Changing a minibinder against a hemerythrin-like protein

The target is a hemerythrin-like domain-containing protein from Streptomycetaceae.

Target sequence: MGRERADVIAELSADHRGVQRLFDRIRSAAPGSAERGDLVAEVTVELVRHSEAEREYLYPAVRERVVGGAALADKELADHARVERVLDALTHREPDDPDFDELLLTLVTEVTEHATDEEQRLFPKLLAVCPPGTLRELGEKVRSAKRTAPTRPHPGAPDTPPVNKLVAPGTAVSDRLRDLLGRRGRR

Starting binder sequence: SAQEELSPEEQFEDDLAFLNYIGYMIVGSDEDEVLELLEQVAARIGFTSDEFRELAEIYADAIMANPDLTDEEKQEDVRILRRALRRILRQMQ

Predicted complex (target, then binder):
Amino acid sequence: MGRERADVIAELSADHRGVQRLFDRIRSAAPGSAERGDLVAEVTVELVRHSEAEREYLYPAVRERVVGGAALADKELADHARVERVLDALTHREPDDPDFDELLLTLVTEVTEHATDEEQRLFPKLLAVCPPGTLRELGEKVRSAKRTAPTRPHPGAPDTPPVNKLVAPGTAVSDRLRDLLGRRGRR
Amino acid sequence: SAQEELSPEEQFEDDLAFLNYIGYMIVGSDEDEVLELLEQVAARIGFTSDEFRELAEIYADAIMANPDLTDEEKQEDVRILRRALRRILRQMQ
Repeated sequence: MGRERADVIAELSADHRGVQRLFDRIRSAAPGSAERGDLVAEVTVELVRHSEAEREYLYPAVRERVVGGAALADKELADHARVERVLDALTHREPDDPDFDELLLTLVTEVTEHATDEEQRLFPKLLAVCPPGTLRELGEKVRSAKRTAPTRPHPGAPDTPPVNKLVAPGTAVSDRLRDLLGRRGRR
Repeated sequence: SAQEELSPEEQFEDDLAFLNYIGYMIVGSDEDEVLELLEQVAARIGFTSDEFRELAEIYADAIMANPDLTDEEKQEDVRILRRALRRILRQMQ
């Protein structure tokens, strides 16, 4: 029970947290330093493999299962294209180049906004409609894709597997949330 | 955002899906992660302090009723949730 492998939502959310931890380490490294450059190279590998797994498995599932899913997936793909352009620009710079830190700030901003949008809009909609077994199968595919994508093992690859999340709440939990939300008289 | 404006019913269902998702994500998360999740609720839905307390109780009850969690996991997740609740309530003052 407590050792079941994570589904696709838990897996990709853990990737987002891992990227944010790398961004924190990048911000802590001295500007212009080799350390900052090495960390940017590391987060680049993480972002590429994460994004490829999303394009291969997450977005097709969203297109298929979520009402309005094609538009949602198209927006996320546009985000990927912007992030990839910034990553490409960074790979042509040394850490002490004059515009390296400006590009890095753009990367952090774009990635953080993209991940937040997925977590606030796309993941909740997929969770609401996708059977738990399908979410687990997608998670397995994402894990497998990530294992075969990188040219080298990730430095500090997570040893802590994502834990199994609260499985789709029973109707009682969802009913109580509905009652709370409805009592507010929200728009 | 390119999203078209939702009807009140569609917005309600989207907010409900989001609250269910937050409850899903709380399990196994550390205190800072839970706080971040609660901050997303605050930014999106604008619950009052009393409504946040009720939300946290709903999530705590769901954790305690979850047959897939051990008693130790239940106790830890509820403790973390309550610590994060105290932090979000302080931010709302």

Every structure and outcome here comes from a computed prediction of the interface, and none is measured.

1. What is your best estimate: does N20G+S49D strengthen, weaken or preserve binding? It preserves it, by this prediction, and the starting binder remains the working design. Binder N20, in helix 1, hydrogen-bonds to target S174, whereas glycine only grazes target L127 and L177. Binder position 49, in helix 3, makes no lasting contact either way. The bond to S174 appears dispensable.

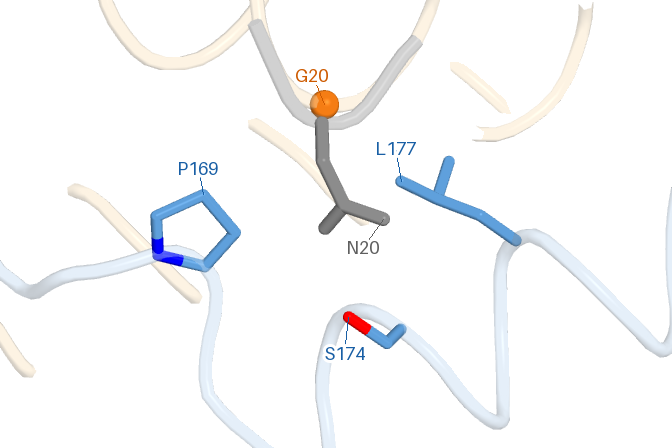
Binder change N20G is shown near target P169, S174 and L177, with the old side chain gray, the new one orange and target residues blue. These views use one predicted model apiece and draw its polar contacts as dashes; some don't hold up in repeat predictions, and the text doesn't count them.

2. Should Y21V+N66L be considered a downgrade from the working design? Yes, a large predicted downgrade, and it is dropped. Binder Y21, in helix 1, lies against target E119, F123, P124 and L127, while the binder's loop residue N66 hardly reaches the target. The variant cannot be placed reliably, so its contacts are unknown. Valine may be too small to replace the ring, though neither change is tested alone.

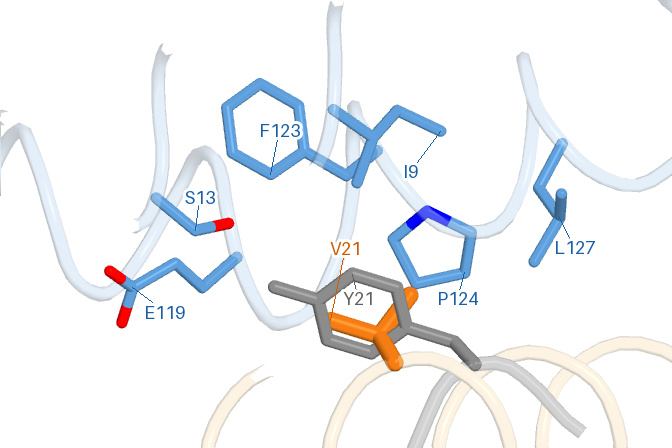
Binder change Y21V is shown with target E119, F123, P124 and L127.

3. Would D15Y+F47D make the binder hold the target any differently? Yes, more weakly in the model, so the working design stands. In binder helix 1, Y15 still touches target L181 but lacks the aspartate's salt bridge to R186. At binder loop position 47, packing against target L180 and R184 gives way to a salt bridge with R184. That charge pair may be a poor substitute for covering a leucine.

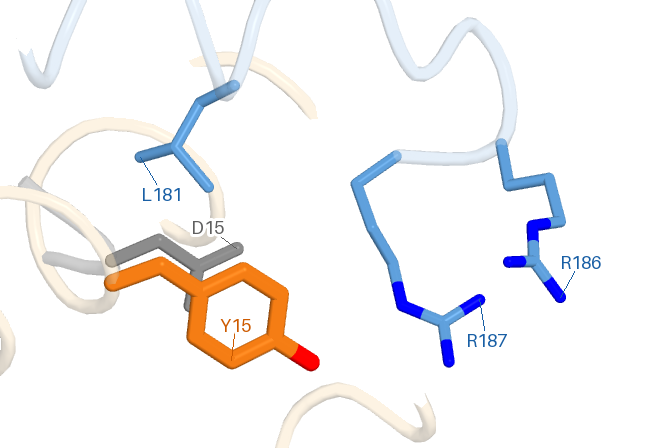
Binder change D15Y is shown with target L181, R186 and R187.

4. What would you expect from D14Q+M25E+I45E? Expect much weaker binding, and the changes are discarded. In the working design, helix 1 residues D14 and M25 pair with target K125 and rest against target K165, respectively, while I45 in helix 2 packs against target L181 and R184. No dependable arrangement emerges for the variant. Removing a salt bridge while putting a charge beside a leucine could explain the loss.

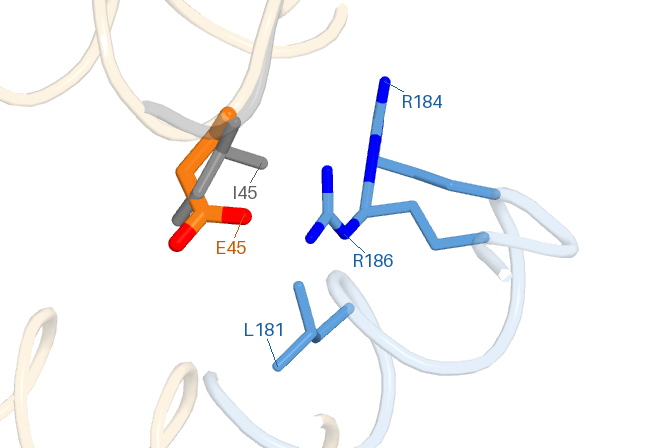
Binder change I45E, laid onto the earlier design's pose, is shown with target L181, R184 and R186.

5. Does L6Y+I58M strengthen or weaken the complex? It weakens the predicted complex and is not kept. Binder loop position 6 has no stable target contact before or after. In binder helix 3, M58 meets target R176, L177 and L180 just as isoleucine does, but binder E54 and Y59 lose their packing on those leucines. Perhaps the stiffer, branched isoleucine supports its neighbours better.

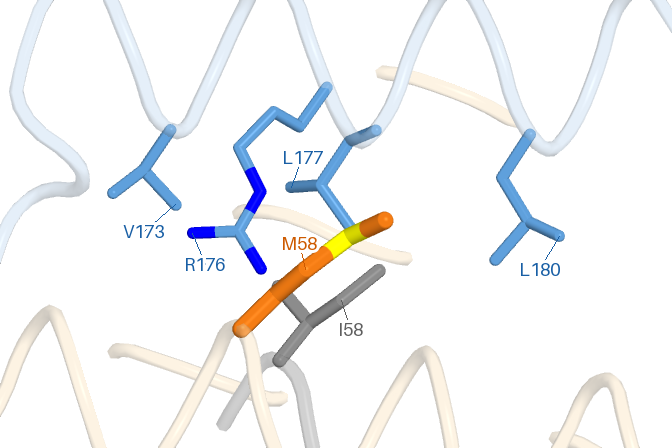
Binder change I58M is shown with target V173, R176, L177 and L180.

6. Can you say whether G46Y+D68Y loosens or tightens the binder's grip? It loosens the modelled grip, so the working design stays. Both changes lie in binder loops. Y46 keeps the backbone hydrogen bond to target R184 and adds packing there, and Y68 settles against target N164 and V167, where aspartate makes little contact. However, binder Y24 and M25 lose contacts with target K165. The contacts do not clearly explain the decline.

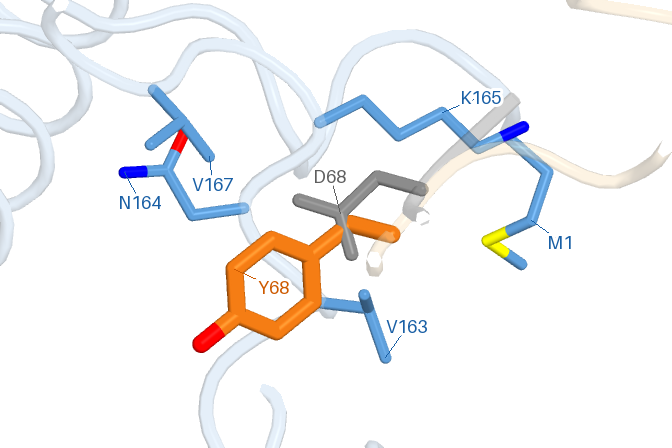
Binder change D68Y is shown with target N164, K165 and V167.

7. By your estimate, does L16E+Y59W strengthen, weaken or preserve binding? It weakens it, by this prediction, and is set aside. Binder L16, in helix 1, packs against target L177 and R178. Glutamate leaves L177 and forms a salt bridge to R178, while binder E13 loses its own. In binder helix 3, W59 only brushes the L177 that tyrosine rests on. Uncovering this target leucine is a plausible cost.

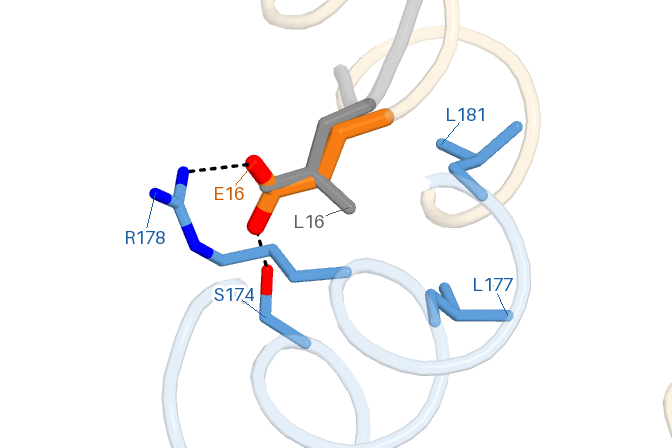
Binder change L16E is shown with target S174, L177, R178 and L181.

8. Is M25R+I45L a downgrade from the working design? No, it is predicted to be essentially a lateral move, and it is not adopted. Binder position 25 leaves target K165, and its new arginine sits near the like charge of target R17. Binder L45 retains the backbone hydrogen bond to target R184 but loses isoleucine's packing. A new salt bridge from binder E33 to target R17 may offset these costs.

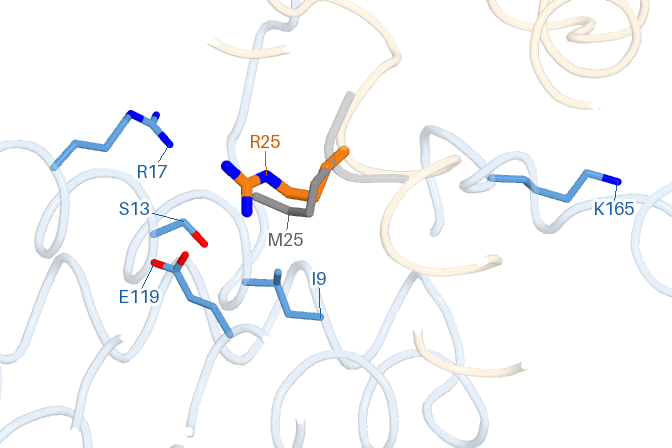
Binder change M25R is shown with target S13, R17 and K165.

9. Would D15V+Q40T+F47Y alter how the binder holds the target? Yes, it is predicted to bind more weakly, and nothing carries forward. Binder position 15 loses its salt bridge to target R186, binder T40 in helix 2 gains packing against target Q120, and binder Y47 still covers target L180 and R184. Binder L19 and I45 both slip off target L181. The missing bridge or the thinner hydrophobic cover could be responsible.

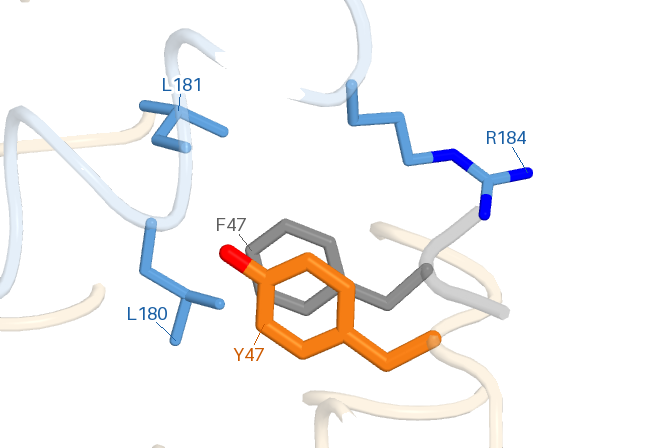
Binder change F47Y is shown with target L180, L181 and R184.

10. What would you expect if L55G+D61K were applied? Expect roughly unchanged binding, which leaves the working design in place. In binder helix 3, glycine gives up most of the contact with target L180, and lysine ends the salt bridge to target R176. Binder A17 and I45 also lose packing. The contacts do not explain why so much is tolerated.

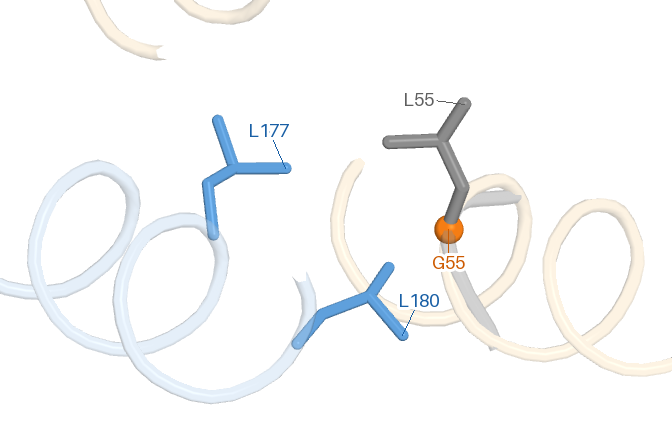
Binder change L55G is shown with target L177 and L180.

11. Does F12Q+A17D+D68F strengthen or weaken the complex? It weakens the computed complex and is dropped. Binder F12, in helix 1, spans target R178, L181 and G182, whereas glutamine reaches only L181. Binder D17 touches target P124 as alanine does. Binder F68 gains packing against target K165 and V167, while binder Y24 and M25 lose contacts with K165. Losing the broad ring at position 12 may contribute.

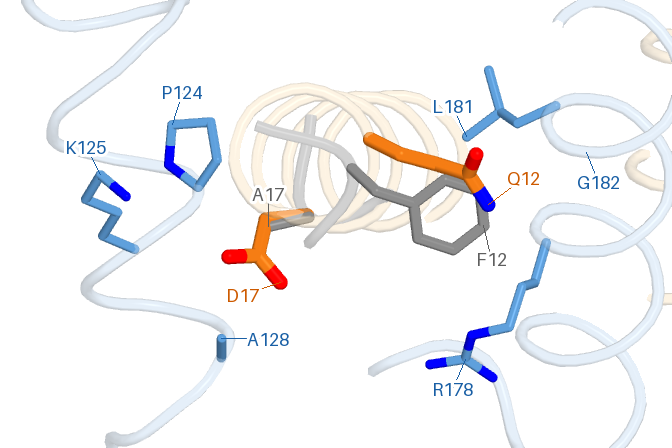
Binder changes F12Q+A17D are shown with target P124, K125, R178, L181 and G182.

12. Would you say M25S+Y59M+N66F loosens or tightens the grip? It loosens it, according to the prediction, and the working design is retained. Binder S25 keeps the backbone hydrogen bond to target K165 without methionine's packing, and binder M59 no longer holds target L177. Binder F66 gains contact with target L166, but binder I45 and L55 come away from target L181 and L180. Reduced cover of these leucines is again a possible cause.

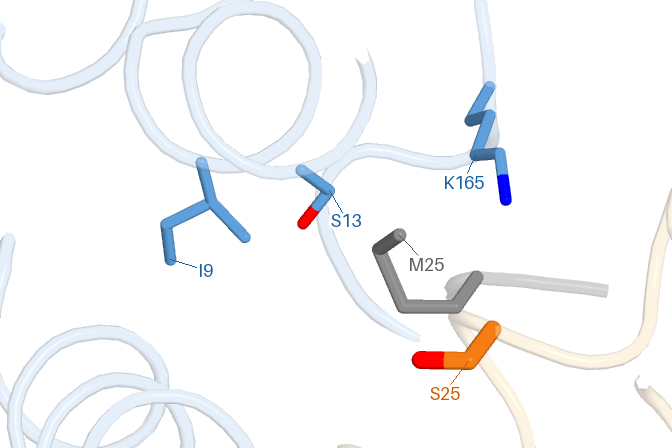
Binder change M25S is shown with target I9, S13 and K165.

13. What is your estimate for A17N+Y24H+Q40N: stronger, weaker or preserved binding? Stronger, by this prediction, and the variant becomes the working design. Binder N17 still touches target P124, and binder N40 remains marginal beside target Q120. In binder helix 1, H24 keeps tyrosine's hydrogen bond to target D7 and its packing against L127 but releases K165 and L166. Binder M25 also leaves K165, and binder Y21 trades target L127 for I9. The smaller ring may let the helix settle better, though no change is isolated.

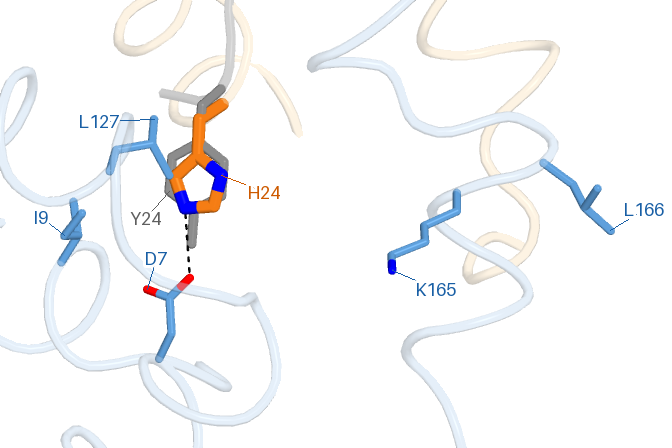
Binder change Y24H is shown with target D7, I9, L127, K165 and L166.

14. Should N20L+H24Y+D68F count as a downgrade from the working design? Yes, a large one in the model, and it is rejected. Binder L20 replaces the hydrogen bond to target S174 with packing against S174 and L177. Binder Y24 keeps histidine's contacts with target D7 and L127, and binder F68 merely skims target V167. Since glycine is tolerated at position 20 in step 1, leucine's bulk is a likelier problem than the missing bond. Restoring tyrosine may also undo the gain of step 13.

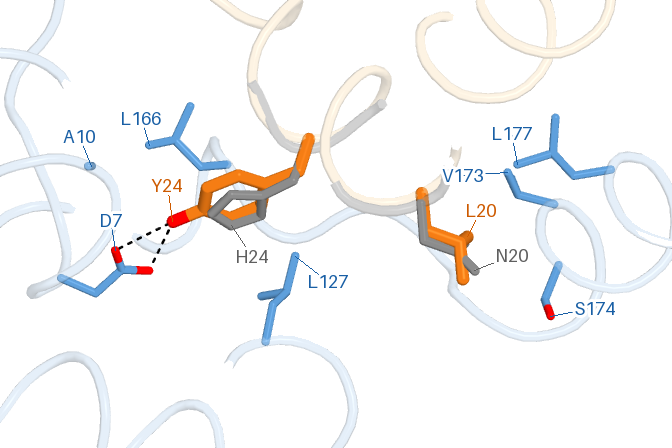
Binder changes N20L+H24Y are shown with target D7, L127, S174 and L177.

15. Would F47N+E54D+D77L leave binding any different? Yes, it is predicted to be far weaker, so the working design stands. Binder F47 covers target L180, L181 and R184, and asparagine retains only a faint touch on R184. In binder helix 3, the shorter D54 keeps the salt bridge to target R183 but loses L180. In binder helix 4, L77 gives up a salt bridge to target R3, as does the unchanged E73. Both hydrophobic and charged losses probably matter.

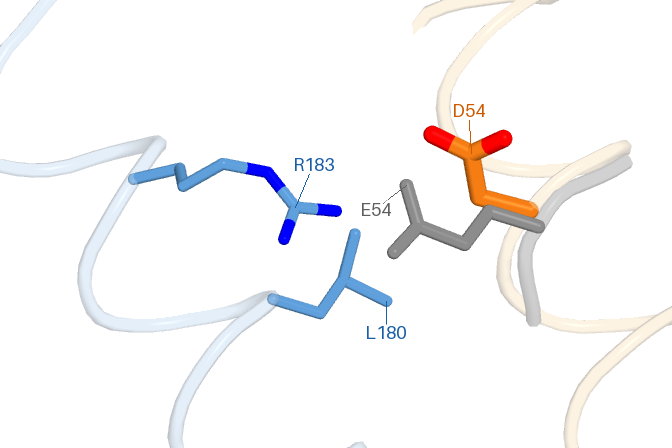
Binder change E54D is shown with target L180 and R183.

16. What would you expect from V27P+G28Y? Expect stronger binding, and this variant becomes the working design. Beforehand, both binder loop residues scarcely reach the target. P27 makes no lasting contact, but Y28 lies against target R3, A6 and A10 and forms a backbone hydrogen bond to target R17. Binder S29 adds a hydrogen bond to that arginine and binder E33 a salt bridge, although binder E73 loses its bridge to R3. Tyrosine appears to extend the interface, while proline may stiffen the loop.

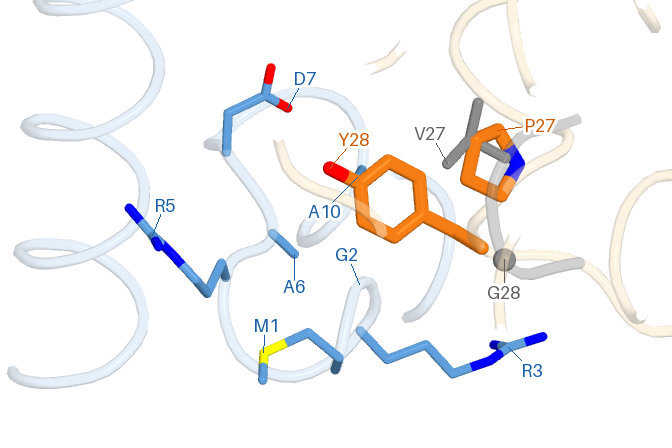
Binder changes V27P+G28Y are shown with target R3, A6, D7 and A10.

17. Does N17W+E73M strengthen or weaken the complex? It weakens the predicted complex and is not kept. Binder W17 reaches beyond target P124 to K125 and A128, while binder position 73 is peripheral before and after. Elsewhere, binder S29 and G46 lose their hydrogen bonds to target R17 and R184, and binder N20 loses packing against target S174. The large ring may gain local contact by unsettling the wider fit.

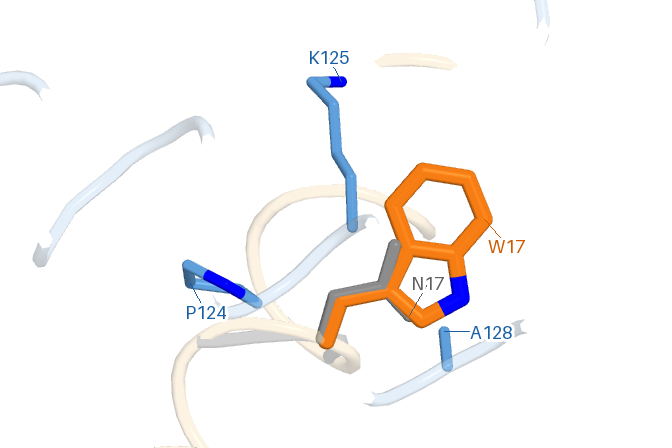
Binder change N17W is shown with target P124, K125 and A128.

18. Can you tell whether L37Q+E54W+L55V loosens or tightens the grip? It loosens the modelled grip, and the working design stays. Binder position 37, in helix 2, has little contact either way. Binder W54 and V55 both still meet target L180, but tryptophan cannot keep glutamate's salt bridge to target R183. Binder S29 and E33 also lose links to target R17 and R21, respectively. These polar losses may outweigh new contacts with target V173 and R3.

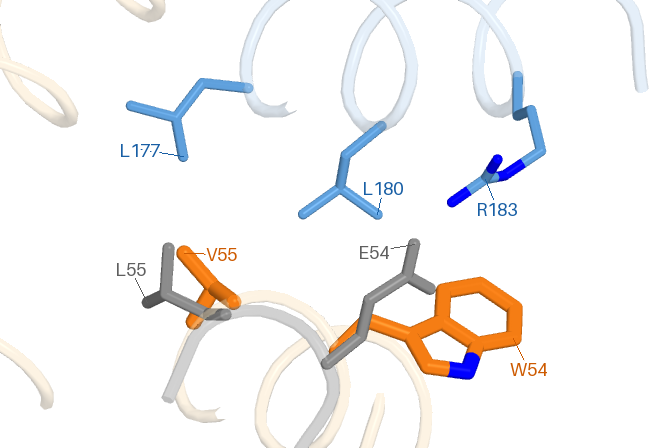
Binder changes E54W+L55V are shown with target L177, L180 and R183.

The best design overall comes from step 16 and carries A17N+Y24H+V27P+G28Y+Q40N. It is predicted to bind far better than the starting binder, with a confidently modelled interface.

Final binder sequence: SAQEELSPEEQFEDDLNFLNYIGHMIPYSDEDEVLELLENVAARIGFTSDEFRELAEIYADAIMANPDLTDEEKQEDVRILRRALRRILRQMQ

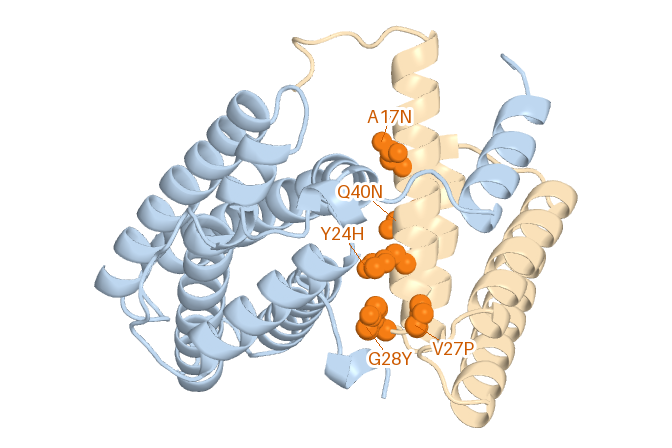
The whole final complex is shown with the target pale blue, the binder pale orange and the side chains that differ from the start as orange spheres.

The predictions favor hydrophobic cover over target L177, L180 and L181, supplied by binder F12, L16, L19, F47, I58 and Y59. Around that patch, acidic binder residues E13, E51 and E54 pair with target R178, R184 and R183. Along binder helix 1, the favored design has an acid at 14 facing target K125, a large aromatic at 21 against target F123 and P124, and histidine at 24 bonded to target D7. The predictions also favor the binder's P27 and Y28 loop, with the ring over target A6 and A10, and binder S29 and E33 engaging target R17.

They disfavor variants that put polar or charged residues at binder 12, 16 or 47, shrink Y21, replace E54, I58 or Y59, or introduce tryptophan at 17 or leucine at 20. Aromatics at binder 68 appear only in variants predicted to bind more weakly, whereas the side chains of binder N20, L55 and D61 seem less essential. Because every step combines changes, these preferences for individual positions remain inferences.